Nanobody variants against ribosomal protein uL24

The target is large ribosomal subunit protein uL24 from Thermoanaerobacter pseudethanolicus.

Target sequence: MAQNKLHVKKGDMVVVISGKDKGKKGKVLQAFPKEGKVIVEGVNIVTKHRKATSPQKPGGIIHQEAPIYSSKVMLYCENCGRGVRYGVKVLENGEKIRYCKRCNETL

Starting nanobody, numbered sequentially along the chain: QVQLVESGGGLVQAGGSLRLSCAASGFTDDVWRMEWYRQAPGKEREGVAYVYSSGHGTRYADSVKGRFTISRDNAKNTVYLQMNSLKPEDTAVYYCNVQTIGPSYPSDYYWGQGTQVTVSA

Backbone model:
Amino acid sequence: MAQNKLHVKKGDMVVVISGKDKGKKGKVLQAFPKEGKVIVEGVNIVTKHRKATSPQKPGGIIHQEAPIYSSKVMLYCENCGRGVRYGVKVLENGEKIRYCKRCNETL
Amino acid sequence: QVQLVESGGGLVQAGGSLRLSCAASGFTDDVWRMEWYRQAPGKEREGVAYVYSSGHGTRYADSVKGRFTISRDNAKNTVYLQMNSLKPEDTAVYYCNVQTIGPSYPSDYYWGQGTQVTVSA
């Protein structure tokens, strides 16, 4: 296989299914397919002590979401209220969509 | 060049309202999170509220929930803080913070110079 693919992408609503943030949901802020990781809003927030580098970056303590393995998240279905597996279907106009395999809502 | 321009601070009586703005420009990466912090004299800077580029992921400090509302205009890269029912303990310098995200980690961040809010009894 020439490239890694993740089951979730930037902008998806996901829920964390394992680890310290289990049960949290948020949108995927960034995906790193080659590393198998994602950054999810509100998830794995770490405290960083940054050096001053410019007037706009005076340094100090900041809190940032850090990457987690994509295997720790599932696509979240609002209708079911849980992480779900998804299928793909082709609409009449040729567009592909993802749908919840539990309730058939578009994801 | 990155620029953060804060405005809207001032003197207000307890129970009053103020609306802060922070206009952000000059970024090459996506601005994913915009935040308000505040620092009262003799205290550490504390987070007040933040919002993601989606506009739906807002968070507030317990001390301001129900009174302050954060919002953003993605077209202008501007974040607002509507402060209602102000109390003397809200007196502080309010700082805008912007976090960006690109193809690499760690993400980058930028601070504004701050705007003074003073709430008199």

Nothing here has been tested at the bench, so all structures and effects on binding are model predictions.

The first variant changes the nanobody's serine 54 to threonine, isoleucine 101 to phenylalanine and tyrosine 110 to phenylalanine. It ranks better than the start. In CDR2, Ser54 only grazes target Glu41, whereas Thr54 hydrogen bonds to it and packs against target Lys27. In CDR3, Phe101 keeps the isoleucine's contact with target Leu29 and trades packing on Gln30 for Ile39, a nonpolar partner suited to an aromatic ring. Phe110 loses the tyrosine's contacts with target Gln56 and Lys57. Positions 54 and 101 are plausible sources of the gain, though neither is isolated. All three mutations enter the working design.

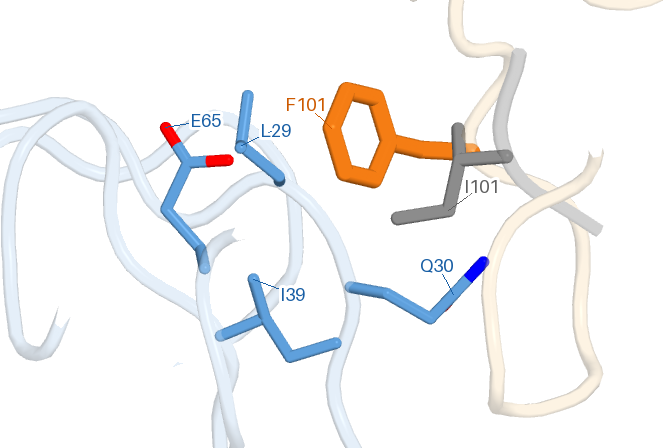
Isoleucine 101 to phenylalanine, with the old side chain in gray, the new in orange, and target Leu29, Gln30, Ile39 and Glu65 in blue. Throughout, dashed lines are the polar contacts of just the one model drawn; some don't hold up in repeat predictions, and the text doesn't count them.

Next come tyrosine 50 to leucine, glutamine 99 to methionine and serine 104 to asparagine. Predicted affinity is lower. Met99 still rests against target Gln64 but, lacking an amide, gives up the hydrogen bond to the backbone of His63. Positions 50 and 104 lose only glancing contacts. The nanobody also shifts, breaking the bonds from its Gly102 to target Gln30 and its Tyr37 to target His63.

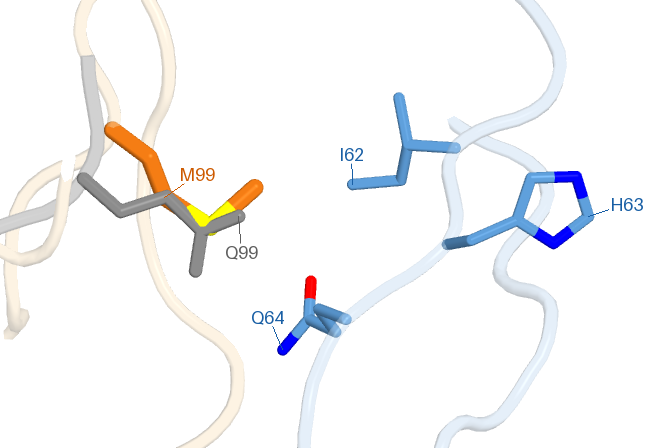
Glutamine 99 to methionine, beside target Ile62, His63 and Gln64.

With tyrosine 52 to arginine, threonine 54 to histidine and proline 103 to tryptophan, the nanobody ranks far worse. The model cannot place it reliably, so only the old contacts offer clues. Tyr52 in CDR2 lies against target Leu29, Glu41 and Glu65 and hydrogen bonds to Glu65 and the Gly42 backbone. Arginine might suit the glutamates in charge, but probably cannot reproduce that ring's fit.

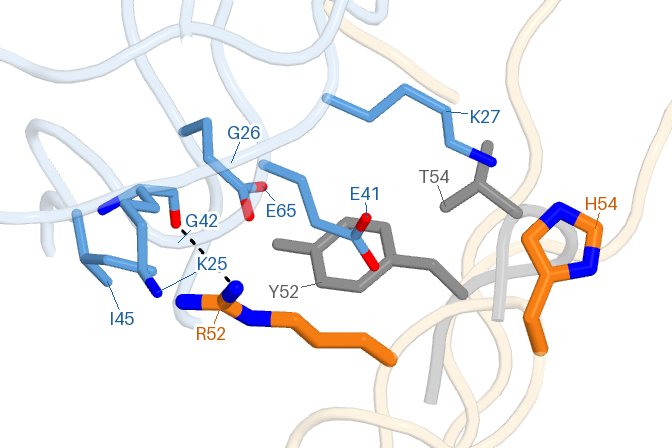
Tyrosine 52 to arginine and threonine 54 to histidine, near target Lys27, Glu41, Gly42 and Glu65.

Changing framework glycine 47 to lysine, with glycine 102 to threonine and proline 106 to threonine in CDR3, gives a large predicted loss. No dependable complex emerges. Of the original residues, only Gly102 has a firm contact, a hydrogen bond from its backbone to target Gln30. A side chain here may crowd the loop or disfavor the bend that presents this bond.

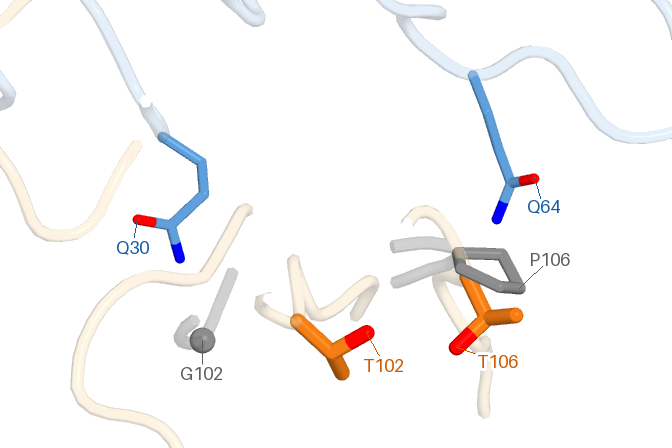
Glycine 102 to threonine and proline 106 to threonine, with target Gln30 and Gln64.

Another variant carries tyrosine 50 to lysine, glycine 102 to histidine and proline 103 to alanine. By the model, it is much less likely to bind, and its position is uncertain. Tyr50 only brushes target Ile45, and Pro103 only skims Gln30 and Phe32. Replacing the adjacent glycine and proline may instead disturb the shape of CDR3.

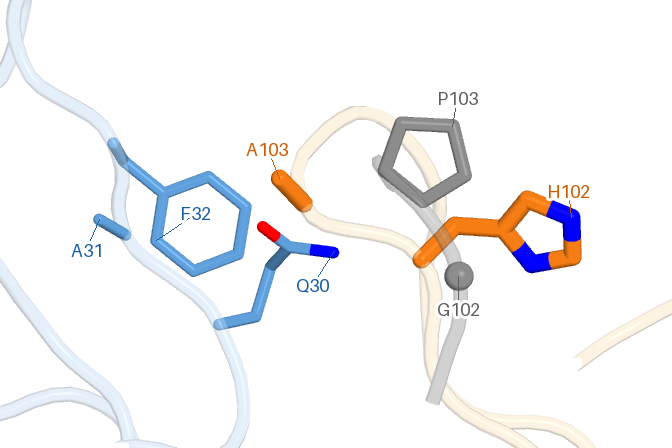
Proline 103 to alanine and glycine 102 to histidine, overlaid on the working design's pose near target Gln30 and Phe32.

Tyrosine 50 to leucine returns, now with threonine 54 to serine and phenylalanine 101 to leucine. The variant ranks far worse. Ser54 gives up the packing on target Lys27 and the hydrogen bond to Glu41. Leu101 touches target Gln30 in place of Leu29 and Ile39. Both earlier contact gains are undone, which suggests that the threonine's methyl group, the phenyl ring or both matter.

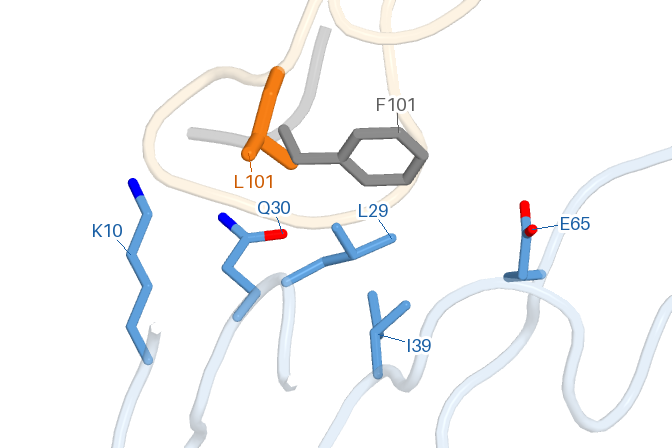
Phenylalanine 101 to leucine, among target Leu29, Gln30 and Ile39.

For tyrosine 52 to isoleucine, proline 106 to leucine and serine 107 to phenylalanine, predicted affinity is much lower. The model finds no convincing placement. Isoleucine cannot make the tyrosine's hydrogen bonds to target Gly42 and Glu65. The two CDR3 mutations also add nonpolar bulk where the loop passes the polar target Gln64.

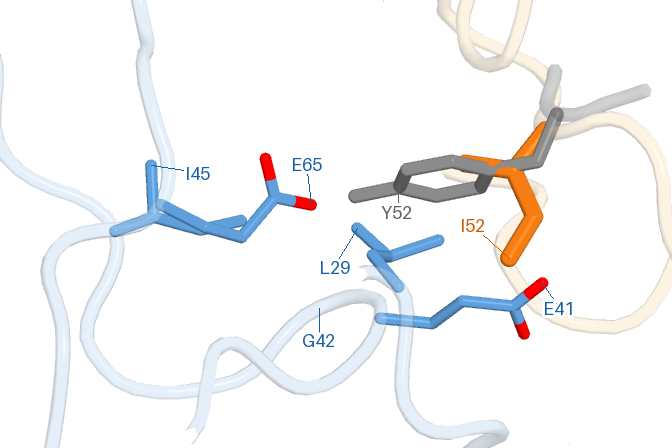
Tyrosine 52 to isoleucine, overlaid on the working design's pose by target Leu29, Glu41, Gly42 and Glu65.

The next variant combines tyrosine 50 to leucine, threonine 100 to valine and serine 104 to asparagine. This is a predicted gain. Leu50 and Val100 make no lasting target contact, and Asn104 grazes target Phe32 as the serine does, so their own contacts do not explain it. Elsewhere, the nanobody's His56 now packs against target Lys27 and its Phe110 against Gln56, although Tyr37 loses its bond to target His63. Leu50 and Asn104 rank worse when accompanied by Met99, which suggests that keeping Gln99, adding Val100 or both make the difference. All three mutations join the working design.

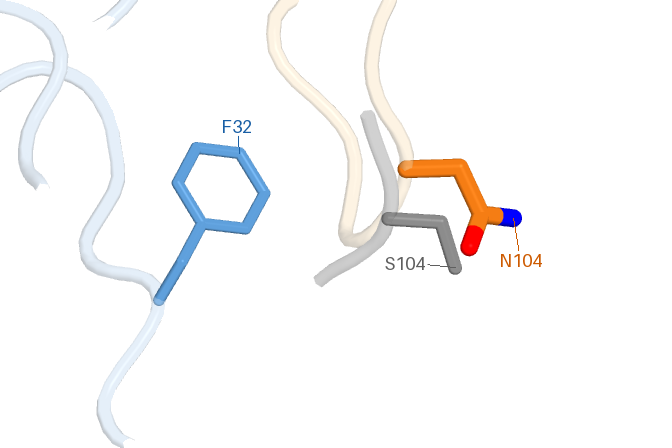
Serine 104 to asparagine, next to target Phe32.

Within CDR3, tyrosine 105 to phenylalanine, serine 107 to arginine and tyrosine 109 to phenylalanine together rank far worse. Phe105 keeps target Phe32, Ile39 and Pro67 but loses Ala66, and Phe109 keeps target Arg50 and Ile62 but loses Lys57. Arg107 forms a salt bridge with target Glu65 and hydrogen bonds to its backbone and to Gln30, replacing the serine's backbone bond to Gln64. Meanwhile, framework Trp111 loses its backbone pairing with target Gln56. The new bonds apparently fail to offset a looser hold on that target loop.

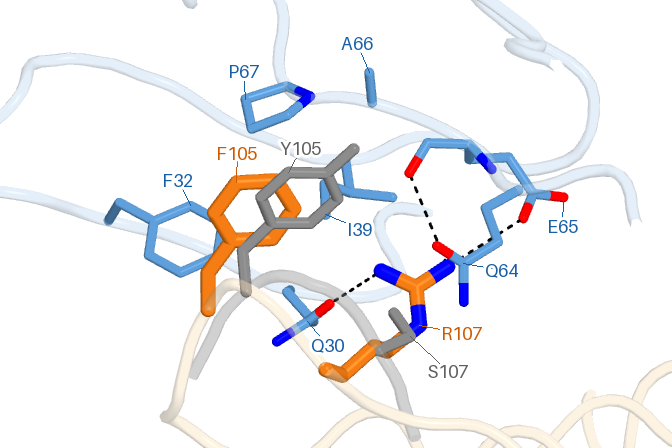
Tyrosine 105 to phenylalanine and serine 107 to arginine, with target Phe32, Ile39, Glu65 and Pro67.

Glycine 102 to proline, tyrosine 105 to phenylalanine and tyrosine 109 to aspartate leave the nanobody much less likely to bind, by the model. Its placement is unreliable. Proline restricts the backbone and has no amide hydrogen to donate, which may be costly beside target Gln30. Aspartate could complement target Arg50 and Lys57 but offers little surface for Ile62.

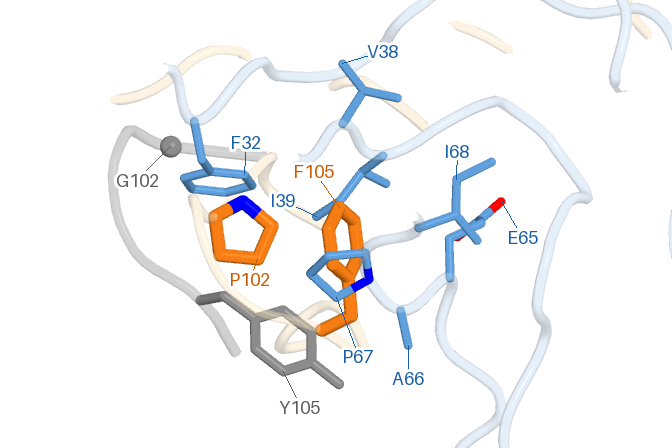
Tyrosine 105 to phenylalanine and glycine 102 to proline, overlaid on the working design's pose near target Phe32, Ile39 and Pro67.

A variant with phenylalanine 101 to leucine, proline 103 to aspartate and tyrosine 109 to arginine shows a large predicted loss. No trustworthy structure results. In the working design, Phe101 covers target Leu29, Ile39 and Glu65, a span leucine may not fill. Arg109 would bring positive charge toward target Arg50 and Lys57.

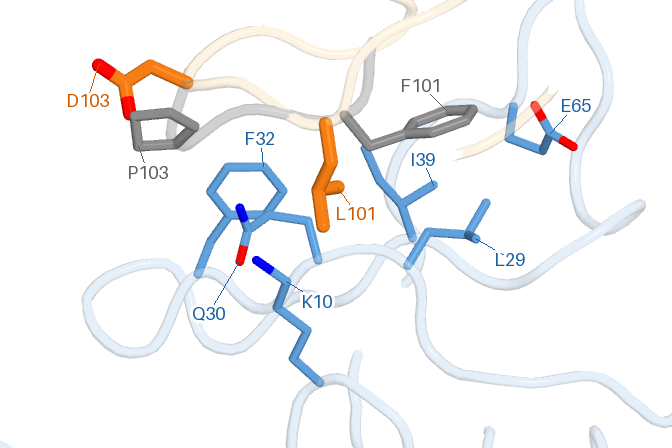
Phenylalanine 101 to leucine and proline 103 to aspartate, overlaid on the working design's pose by target Leu29, Phe32 and Ile39.

After valine 31 to isoleucine, proline 106 to aspartate and tyrosine 109 to alanine, predicted affinity falls sharply. Ile31 in CDR1 loses the valine's packing on target Lys10 and Leu29. Ala109 retains target Ile62 but no longer reaches Arg50 or Lys57. In CDR2, Thr54 loses a bond to target Lys27, and His56 its contacts with target Met13 and Glu41. Asp106 gains salt bridges to target Lys48 and Arg50, but these seem insufficient to cover the losses.

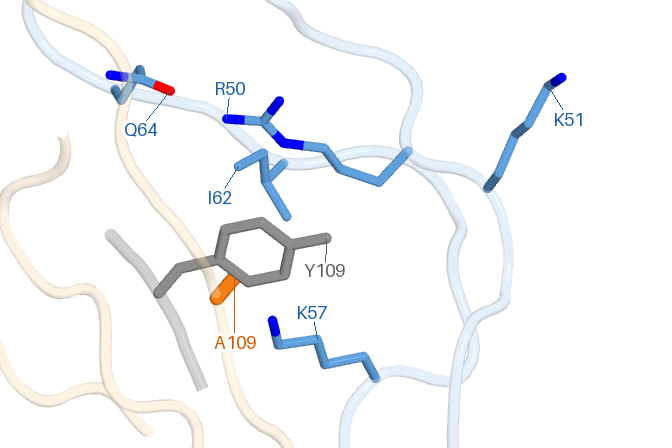
Tyrosine 109 to alanine, beside target Arg50, Lys57 and Ile62.

The combination of glycine 102 to isoleucine, asparagine 104 to glycine and tyrosine 109 to phenylalanine ranks far worse. The model settles on no clear arrangement. A branched residue at 102 and a flexible one at 104 could reshape the loop near target Gln30. Phe109 also lacks the hydroxyl that may suit the charged surroundings of target Arg50 and Lys57.

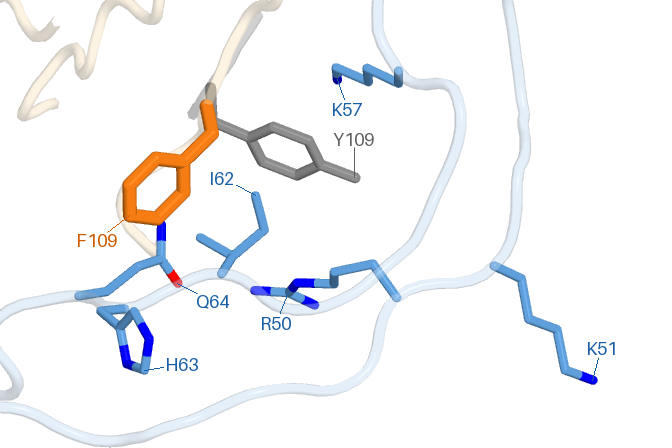
Tyrosine 109 to phenylalanine, overlaid on the working design's pose near target Arg50, Lys57 and Ile62.

Tyrosine 52 to tryptophan is tried with serine 107 to valine and tyrosine 109 to asparagine. Binding is predicted to be much less likely, and the geometry is unresolved. Tryptophan is aromatic but larger, with no hydroxyl for the site by target Gly42 and Glu65. Asn109 removes the ring that lies against target Arg50, Lys57 and Ile62.

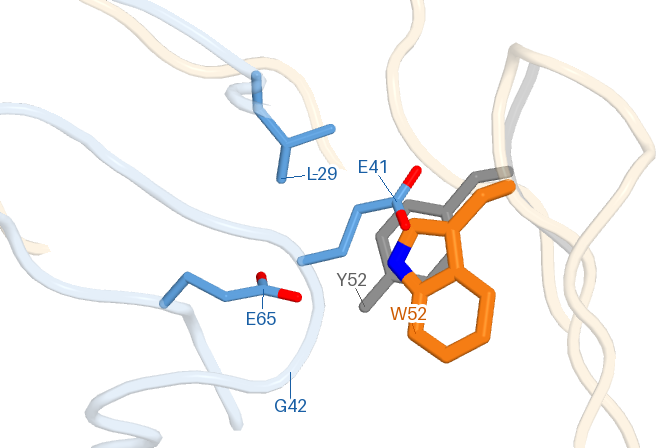
Tyrosine 52 to tryptophan, overlaid on the working design's pose among target Leu29, Glu41, Gly42 and Glu65.

A large predicted loss follows glycine 102 to glutamate, asparagine 104 to glutamine and tyrosine 105 to phenylalanine. The complex is too uncertain to read. Phe105 preserves the ring that faces target Phe32 and Ile39, so losing Gly102 is a natural suspect, although the missing hydroxyl may contribute.

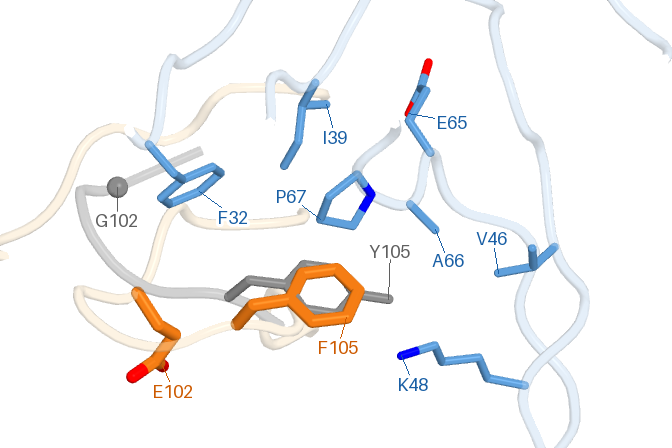
Tyrosine 105 to phenylalanine and glycine 102 to glutamate, with target Phe32, Ile39, Lys48 and Pro67.

Valine 31 to methionine, phenylalanine 101 to isoleucine and tyrosine 105 to arginine give much lower predicted affinity. No reliable fit is found. Both rings covering the target's nonpolar patch around Leu29, Phe32 and Ile39 are removed, and charged arginine is probably a poor substitute there.

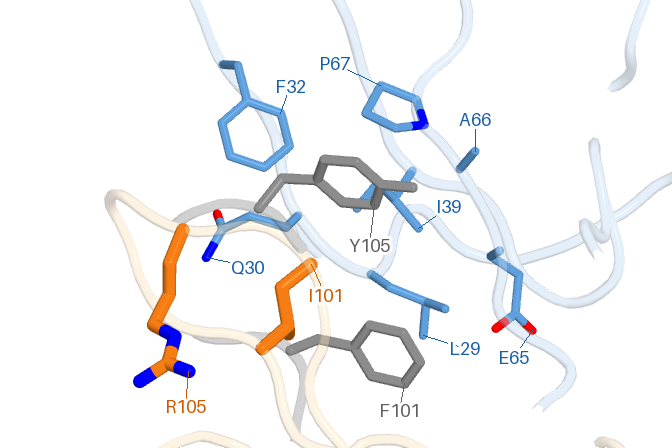
Tyrosine 105 to arginine and phenylalanine 101 to isoleucine, overlaid on the working design's pose by target Leu29, Phe32 and Ile39.

With tyrosine 52 to arginine, glutamine 99 to serine and tyrosine 105 to valine, the design ranks far worse and cannot be positioned with confidence. Besides the loss of Tyr52, serine is probably too short to reach the target's His63 backbone, and valine too small to span its Phe32, Ile39, Ala66 and Pro67.

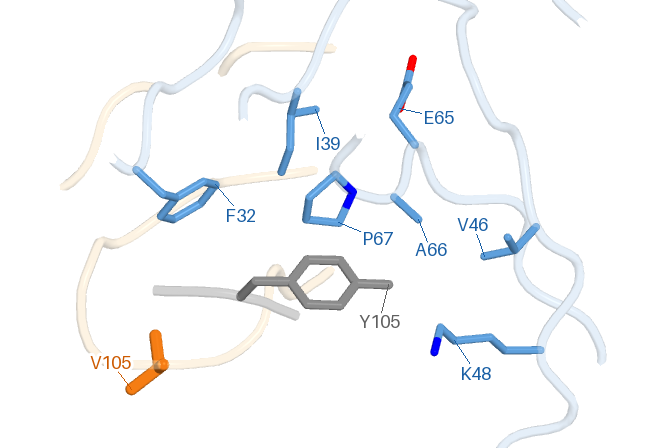
Tyrosine 105 to valine, overlaid on the working design's pose near target Phe32, Ile39, Ala66 and Pro67.

Mutating aspartate 30 to glycine, phenylalanine 101 to glutamate and glycine 102 to phenylalanine makes binding much less likely, by the model. The orientation is again uncertain. Gly30 cannot form the CDR1 salt bridge to target Lys10, Glu101 would put a charge against target Leu29 and Ile39, and Phe102 adds bulk near target Gln30.

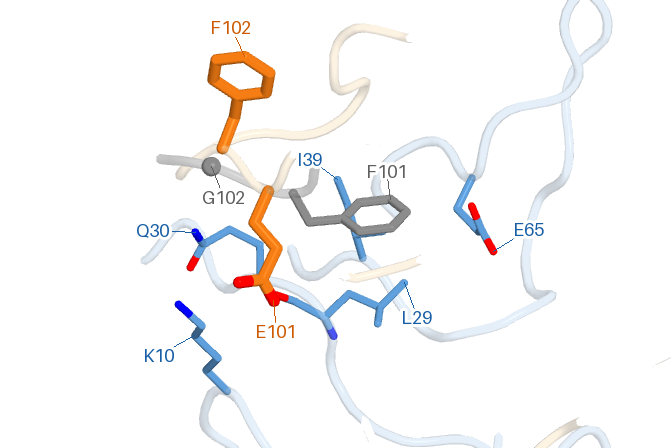
Phenylalanine 101 to glutamate and glycine 102 to phenylalanine, overlaid on the working design's pose by target Leu29, Gln30 and Ile39.

The best design overall carries Leu50, Thr54, Val100, Phe101, Asn104 and Phe110. It ranks far better than the start, and the model is moderately confident of its interface.

Final sequence: QVQLVESGGGLVQAGGSLRLSCAASGFTDDVWRMEWYRQAPGKEREGVALVYSTGHGTRYADSVKGRFTISRDNAKNTVYLQMNSLKPEDTAVYYCNVQVFGPNYPSDYFWGQGTQVTVSA

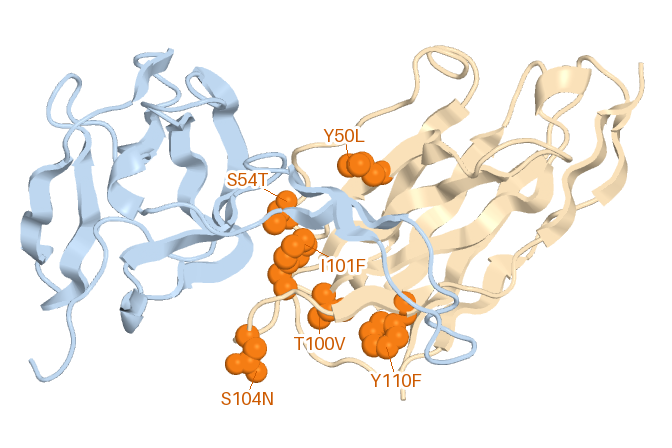
The final complex, with the target pale blue, the nanobody pale orange and side chains that differ from the start as orange spheres.

Because the mutations come in groups, preferences at single positions remain inferences. The predictions favor aromatic rings on the target's patch of Leu29, Phe32, Ile39, Ala66 and Pro67, supplied by the nanobody's Phe101 and Tyr105, with Gly102 kept for its backbone bond to target Gln30. Around target Lys27, Glu41, Gly42 and Glu65, they favor side chains that both pack and hydrogen bond: Tyr52, Thr54 and His56. Tyr109 suits target Arg50, Lys57 and Ile62, while Gln99 bonds to the target's His63 backbone and Trp111 pairs with that of Gln56. The nanobody's Asp30, Arg33 and Asp108 provide opposite charges for target Lys10, Glu65 and Lys57, respectively.

The predictions argue against adding a side chain at nanobody position 102, replacing the tyrosines at 52, 105 or 109, putting a smaller or charged residue at 101, and gaining salt bridges at the expense of existing packing and backbone bonds.